# Edits to an antibody Fv directed at ribosomal protein bL21

The target was large ribosomal subunit protein bL21 from Candidatus Levybacteria, and the sequence used may represent a single domain. The site spanned several β-strands, neighbouring loops and a helical stretch toward the C terminus.

Target sequence: MEYAVVKLGGRQYKVSMGSIIEIDRISIKKDEEVILDDVLLWVSDGQVKIGKPILPNIKIKAKVIDHIKGDKIKVAKFKSKVRYRRAMGFRPLFTKLEIKKIEISPSDVKSIKSKKPLAKTK

Starting Fv: VH: QVQLVESGPGLVQPSQSLSITCTVSGFSGTSYEDHWVRQSPGKGLEWLGVIWKDGITNYNAAFISRLSITKDNSKSQVFFKMNSLQPNDTAVYYCDRRDRFNPGENYWGQGTLVTVSA VL: DVLMTQSPLSLPVSLGDQASISCRSSQTLLNLKGNIKLEWYLQKPGQSPKLLIYKVSNRAYGVPDRFSGSGSGTDFTLKISRVEAEDLGVYYCFQDLLNPYTFGGGTKLEIK

Co-folded model of the target and the binder:
Amino acid sequence: MEYAVVKLGGRQYKVSMGSIIEIDRISIKKDEEVILDDVLLWVSDGQVKIGKPILPNIKIKAKVIDHIKGDKIKVAKFKSKVRYRRAMGFRPLFTKLEIKKIEISPSDVKSIKSKKPLAKTK
Amino acid sequence: QVQLVESGPGLVQPSQSLSITCTVSGFSGTSYEDHWVRQSPGKGLEWLGVIWKDGITNYNAAFISRLSITKDNSKSQVFFKMNSLQPNDTAVYYCDRRDRFNPGENYWGQGTLVTVSA
Amino acid sequence: DVLMTQSPLSLPVSLGDQASISCRSSQTLLNLKGNIKLEWYLQKPGQSPKLLIYKVSNRAYGVPDRFSGSGSGTDFTLKISRVEAEDLGVYYCFQDLLNPYTFGGGTKLEIK
């Protein structure tokens, strides 16, 4: 089992090979490949690597597969029952990424065994 | 005025180790990375590795078995060590400091020629 | 490894000419922040490389505005609008996104 945690815009996302994640909308075209390079944590079968705060030797290749809108946001201050459905039509914007590969470059950074993966930060 | 100076042995015998010290002066940045690059007629410019201010390293995989980059922040020095040199390791070796917050500021040393005798 | 292919290998020019140098990467250099990690360097005879352009199109400190970079995806171009004698030397593209970080083979800008 291999996964990483990446940071984008103050949010953190858990990713693994082949997964599809939804992130806040980005301005990169559909079908373009991108590199996720703000990797905070990497975990693989008994090994844990923790960034300080970033693991610069770990890069993740992903592909932009779609740009979508989320569900409509309900409005707390609705005054008219009819207007509620029309006035509150804005939706949060997301991008879907497909995780293609997690690449790890050689480094002196020592791994931490997964028995206590949260016991230490650097 | 930022200055990087490489100090190395010049001549190295085959199978011996290479040690180069990069001394940095005049740099005032708070976040930086120190890269090592070599240049040879047969291979051009080759990136060898980097050490960040916090001590994290990233090595070219072709060199990981024989390369170590360390530093002493209190002396503003970066240390490059490569083991088991062969004649094809003959090159000019550079250190290169990159300011992470001012990416247009990228400082190179003059380079030091290392010759590995045949 | 990301292969960085430059063309031409040699570019003879007259002073005052416009010059254009190409670089192609074998993989994307685009990170999730929207930055393309492509740089251009000039190495003059007897000197160390000097940064000209970072992130495709941003001039480094002190670089004249006759230098401009462009490109997208995997194809990148350095242009010099009016070549001066101080511009002669070897130009390299460089990527610093994927290990190993790699240089192009160089383009020598020289007088006809």

All structures and binding outcomes here were computed, and none was measured experimentally. Binder residues are labelled HC (heavy chain) or LC (light chain) and numbered sequentially along each chain. Each mutant was compared with the working design, the best one up to that point.

## HC N to H at position 58 and LC L to W at position 30

The starting Fv could not be placed reliably on the target, so HC N58 (CDR-H2) and LC L30 (CDR-L1) had no assignable contacts. The double mutant was predicted to bind worse and was dropped. Its placement was also uncertain, leaving no structural explanation.

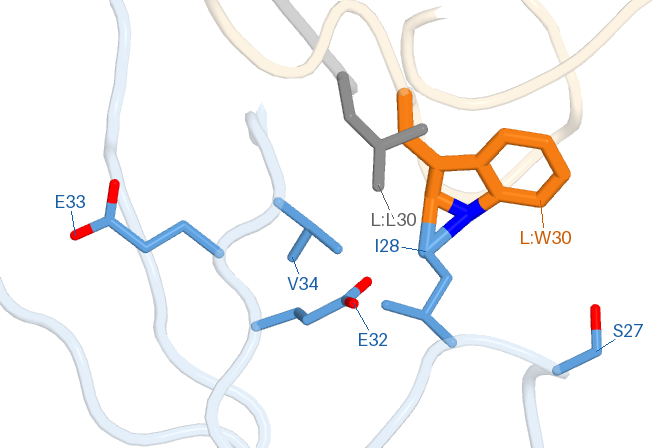
LC L to W at position 30 near target I28, E33 and V34, with the old side chain gray, the new one orange and target residues blue. In every panel, a dashed line is a polar contact in that particular model; the text follows the consensus of the predictions, so the two can differ.

## LC L to I at position 32

LC L32, in CDR-L1, likewise had no defined partners. The edit rendered the binder more potent in the prediction, and this mutant became the working design. A credible complex emerged, with LC I32 nestled among target L8, I23, I26, V34, L36 and L97 and hydrogen-bonded, backbone to backbone, with target I35. Isoleucine is β-branched and favors an extended backbone, which may have helped the loop pair with this strand while covering the hydrophobic patch.

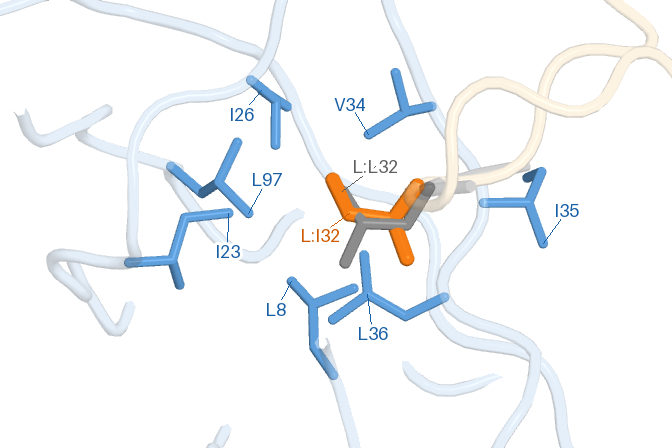
LC L to I at position 32 with target L8, I23, I26, V34, I35, L36 and L97.

## LC L to Y at position 30

LC L30 lay against target I28 and V34 and shared a main-chain hydrogen bond with target I35. With tyrosine, the modelled interaction was undermined, and the edit was discarded. The complex lost its defined arrangement, possibly because the larger, rigid ring could not fit while the backbones stayed paired.

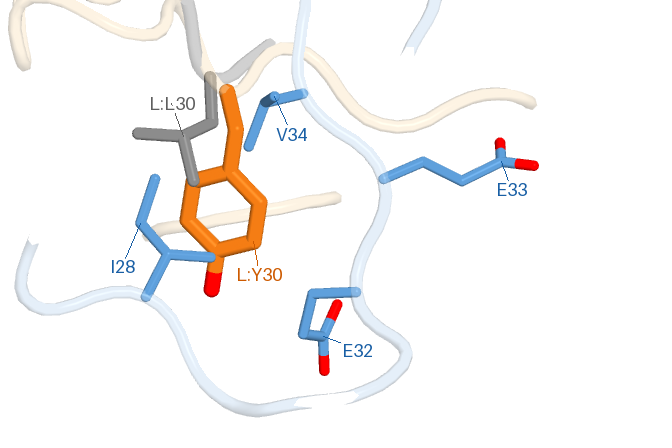
LC L to Y at position 30 near target I28, E32, E33 and V34.

## HC I to V at position 56 and LC L to F at position 30

HC I56, in CDR-H2, rested on target P56, while LC L30 met target I28, V34 and I35. With both edits, the target was expected to be held more weakly, and neither was kept. No dependable binding geometry remained. Phenylalanine may have fitted as poorly as tyrosine, although the shorter valine could also have contributed.

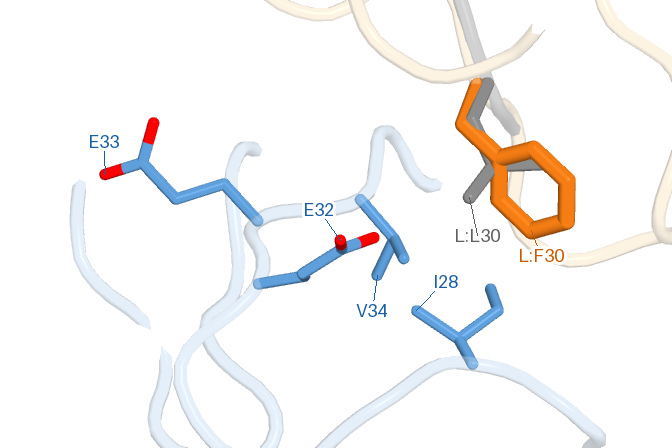
LC L to F at position 30 near target I28, E32, E33 and V34.

## HC T to G at position 57 and LC L to S at position 30

HC T57 hydrogen-bonded to target S107 and the backbone of target D108, and LC L30 covered target I28 and V34. Compared with the working design, the mutant showed a large predicted loss of affinity and was rejected. It could not be positioned reliably. Glycine removed a hydroxyl and serine gave up hydrophobic bulk, so either could have been responsible.

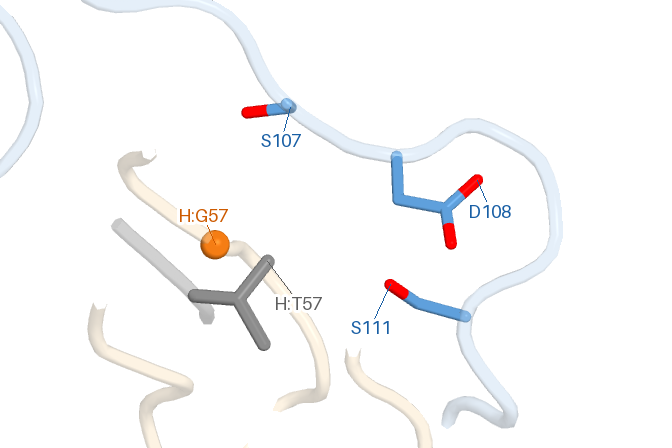
HC T to G at position 57 near target S107, D108 and S111.

## LC K to N at position 33

LC K33, in CDR-L1, formed a salt bridge with target D38. The asparagine mutant was predicted to bind about as well, and lysine was retained. LC N33 only grazed target D38. The ion pair apparently contributed little, as is common when water competes for the charges.

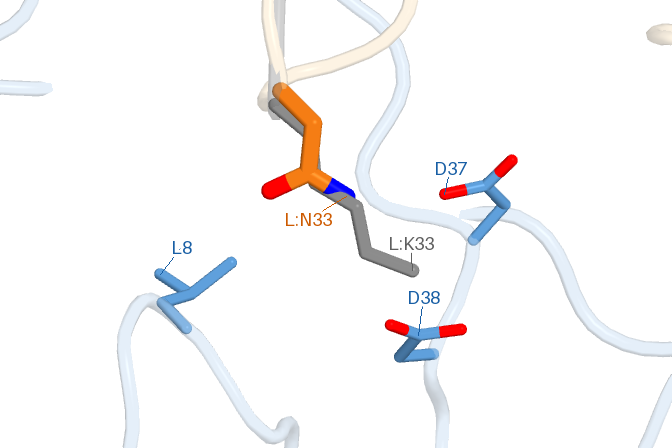
LC K to N at position 33 near target L8, D37 and D38.

## HC I to L at position 56 and LC L to Y at position 30

HC I56 contacted target P56, and LC L30 sat beside target I28 and V34. The edits rendered the binder less potent in the model and were set aside. Its placement was unresolved. Tyrosine alone had already been unfavorable, and HC L56 evidently did not rescue it.

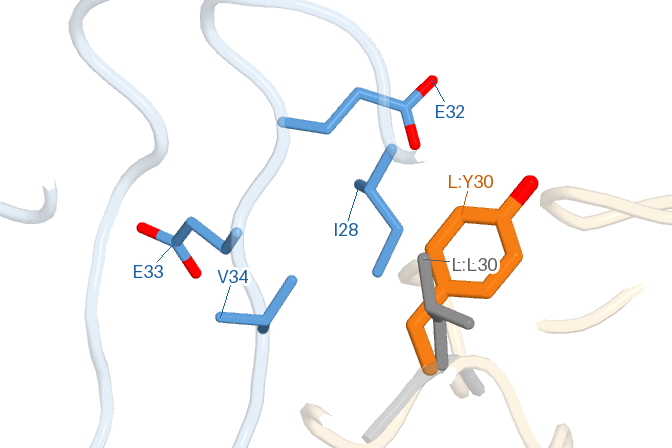
LC L to Y at position 30 beside target I28, E32, E33 and V34.

## HC Y to F at position 59 and LC L to R at position 97

HC Y59, in CDR-H2, paired its backbone with target P106, leaned on target S107 and D108, and hydrogen-bonded to the latter. LC L97, in CDR-L3, touched target I35. The computed interaction was severely undermined, and the edits were abandoned. No trustworthy complex was obtained. Losing the tyrosine hydroxyl and placing a charge against target I35 were both plausible causes.

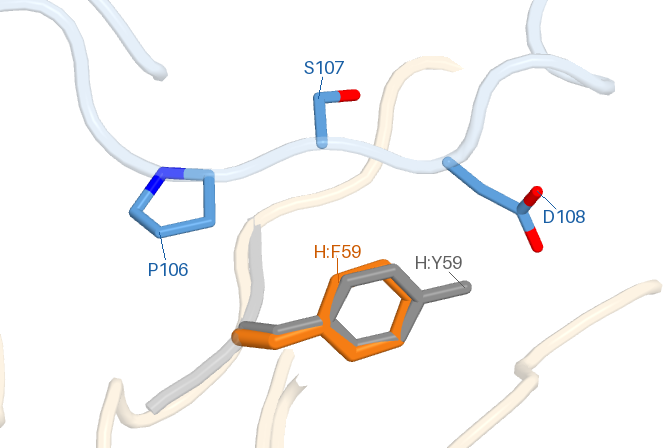
HC Y to F at position 59, superimposed on the earlier design's pose, near target P106, S107 and D108.

## LC L to I at position 97

The original LC L97 made a nonpolar contact with target I35. With isoleucine, the target was expected to be held more tightly, and the mutant became the working design. LC I97 preserved that contact and added a backbone hydrogen bond to target K59, against which LC L98 now also rested. The altered branching may have seated CDR-L3 better.

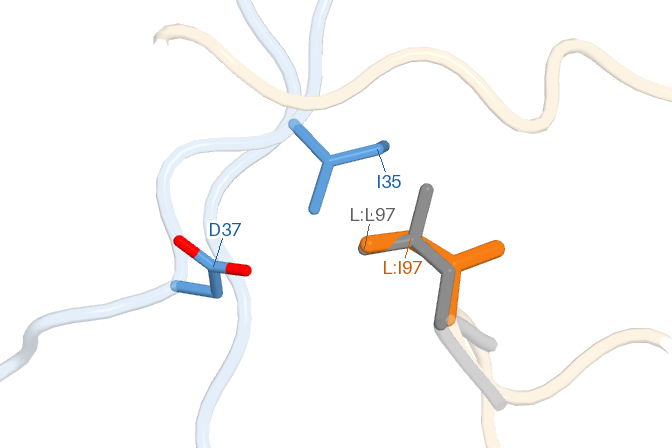
LC L to I at position 97 near target I35 and D37.

## HC T to K at position 57 and LC I to L at position 32

HC T57 hydrogen-bonded to target S107 and D108, while LC I32 occupied the hydrophobic patch. Relative to the working design, this mutant showed a large loss of predicted affinity and was not kept.

HC K57 merely brushed target N57 and P106 to D108. Also lost were the HC Y59 bond to target D108, the HC A61 contact with target P106 and the LC I97 bond to target K59. LC L32 stayed in the patch, exchanging target I26 for I23. The long lysine may have dislodged CDR-H2, but leucine had already proved inferior at LC 32, so the cause could have been shared.

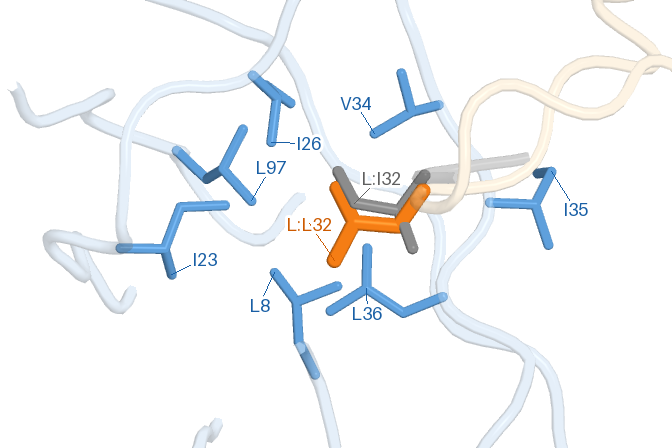
LC I to L at position 32 among target L8, I23, I26, V34, L36 and L97.

## HC I to S at position 56 and LC I to M at position 32

HC I56 touched target P56 and V109, and LC I32 contacted target L8, I26, V34, L36 and L97. The mutant was predicted to bind far worse and was discarded. Its position on the target became indeterminate. Serine offered little nonpolar surface and methionine was more flexible than isoleucine, so both ends of the interface may have loosened.

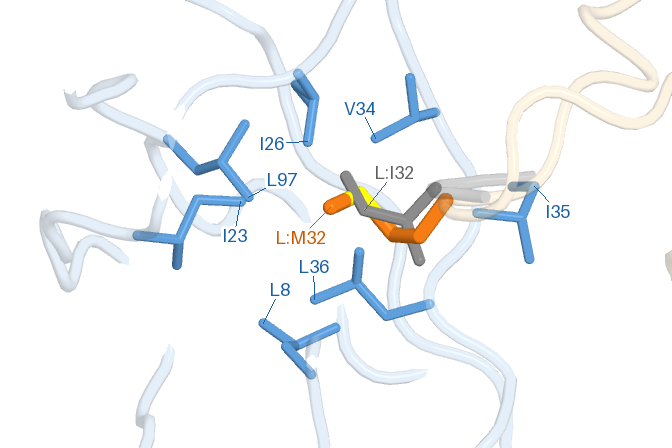
LC I to M at position 32 among target L8, I23, I26, V34, L36 and L97.

## HC F to K at position 101

HC F101, in CDR-H3, had no persistent partner on the target. Lysine rendered the binder neither more nor less potent in the prediction, and the working design stood. HC K101 also stayed clear of the target, which probably explained the tolerance. The LC I97 bond to target K59 disappeared, suggesting that it was dispensable.

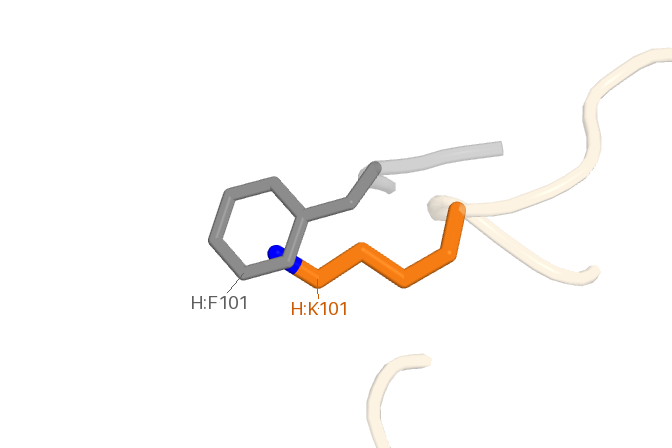
HC F to K at position 101, with no target residue close enough to be drawn.

## LC I to W at position 32

LC I32 filled the patch around target L8, I26, V34, L36 and L97. With tryptophan, the modelled strength of the interaction was essentially undisturbed, and isoleucine was retained. LC W32 lay against target L8, G9 and L36, kept the backbone bond to target I35 and hydrogen-bonded to target D38. These new contacts may have offset the reduced coverage of the patch.

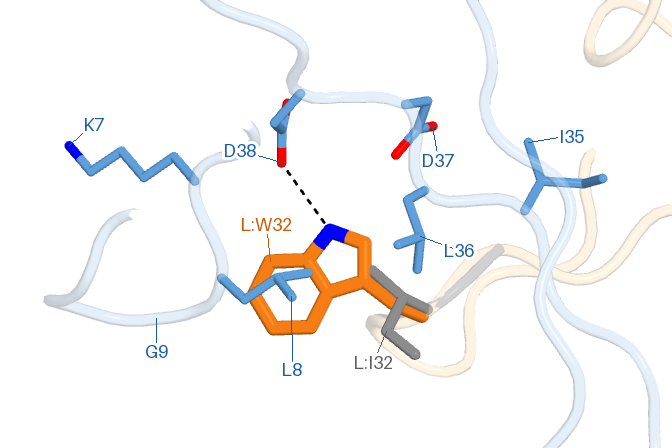
LC I to W at position 32 near target L8, G9, I35, L36 and D38.

## HC F to K at position 101 and LC P to I at position 100

Neither HC F101 nor LC P100, in CDR-L3, engaged the target consistently. With both edits, the target was expected to be held more tightly, and the pair entered the working design.

HC K101 remained unengaged and LC I100 only skimmed target P106. CDR-H2, however, rearranged its contacts: HC W52 and I56 met target N57, HC N58 met target S105, and HC T57 lost its bonds to target S107 and D108. Because lysine alone had been neutral, the gain probably required the proline replacement, which may have acted indirectly by relaxing CDR-L3.

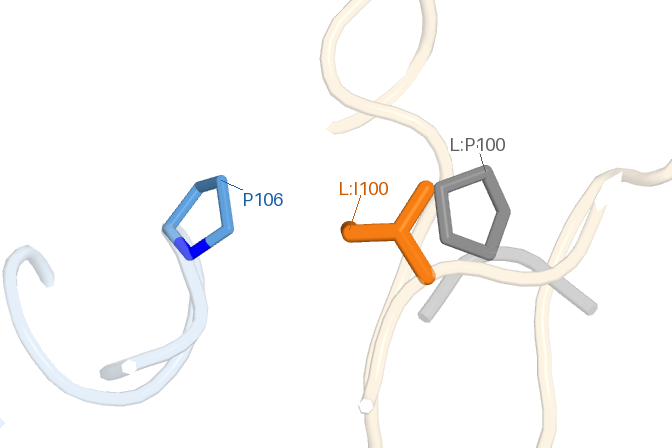
LC P to I at position 100 near target P106.

## HC W to Q at position 52

HC W52, in CDR-H2, covered target P56 and N57. Against the working design, the glutamine mutant showed a loss of computed affinity and was rejected.

HC Q52 scarcely reached target P56. Contacts of HC I56 with target N57, HC N58 with target S105 and LC N31 with target D37 were lost. A restored HC T57 bond to target S107 and an LC N99 contact with target K59 did not compensate. The broad indole probably suited the proline ring better than a flexible amide did.

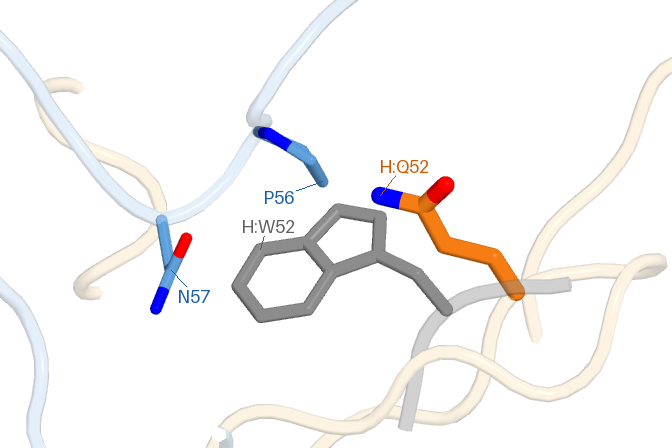
HC W to Q at position 52 near target P56 and N57.

## HC N to A at position 58 and LC N to G at position 99

HC N58 touched and hydrogen-bonded to target S105. LC N99, in CDR-L3, contacted target N57 and S105 and bonded to the backbones of target N57 and E103. The double mutant was predicted to bind better and became the working design.

HC A58 still touched target S105, whereas LC G99 only grazed target K59. HC Y59 regained its backbone pairing with target P106, and framework HC I64 reached target D108 and I112, although LC I32 lost target L97. Smaller residues may have let the target's C-terminal segment settle closer, but neither edit was tested alone.

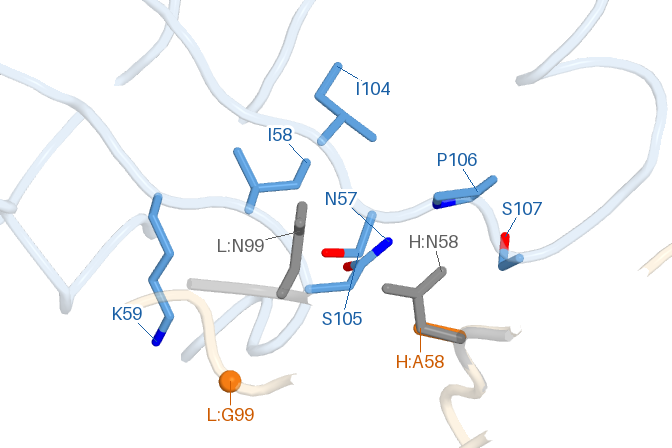
LC N to G at position 99 and HC N to A at position 58 near target N57, K59, S105 and P106.

## The final design and what the predictions favor

The best design carried HC A58 and K101 with LC I32, I97, G99 and I100. It was predicted to bind far better than the starting Fv, through a confidently modelled interface.

Final Fv: VH: QVQLVESGPGLVQPSQSLSITCTVSGFSGTSYEDHWVRQSPGKGLEWLGVIWKDGITAYNAAFISRLSITKDNSKSQVFFKMNSLQPNDTAVYYCDRRDRKNPGENYWGQGTLVTVSA VL: DVLMTQSPLSLPVSLGDQASISCRSSQTLLNIKGNIKLEWYLQKPGQSPKLLIYKVSNRAYGVPDRFSGSGSGTDFTLKISRVEAEDLGVYYCFQDILGIYTFGGGTKLEIK

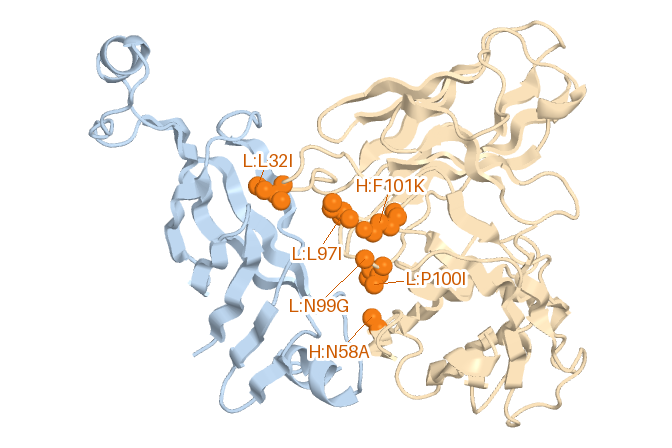
The whole final complex, with the target pale blue, the binder pale orange and side chains that differ from the start as orange spheres.

The predictions favored a CDR-L1 that paired its backbone with target I35 and covered the adjacent hydrophobic surface. Leucine was preferred at LC 30, against target I28 and V34, and every mutant with an aromatic residue or serine there fared worse. LC 32 favored isoleucine over leucine against target L8, I26, V34 and L36, with tryptophan a comparable alternative. LC Q27, T28 and N31 added hydrogen bonds to target K61, E33 and D37, respectively, while the LC K33 salt bridge appeared optional.

In CDR-L3, the models favored isoleucine at LC 97 against target I35, and replacement of proline at LC 100. On the heavy chain, they favored a broad aromatic at HC 52 over target P56 and N57, flanked by HC I56, with HC Y59 and I64 meeting the segment from target P106 onward. Small residues at HC 58 and LC 99 were favored as a pair, even at the cost of hydrogen bonds.

The clearest edits to avoid were tyrosine at LC 30 and glutamine at HC 52. Arginine at LC 97, methionine at LC 32, phenylalanine at HC 59 and the replacements of HC I56 and T57 also warranted caution, although each was tested only alongside another edit.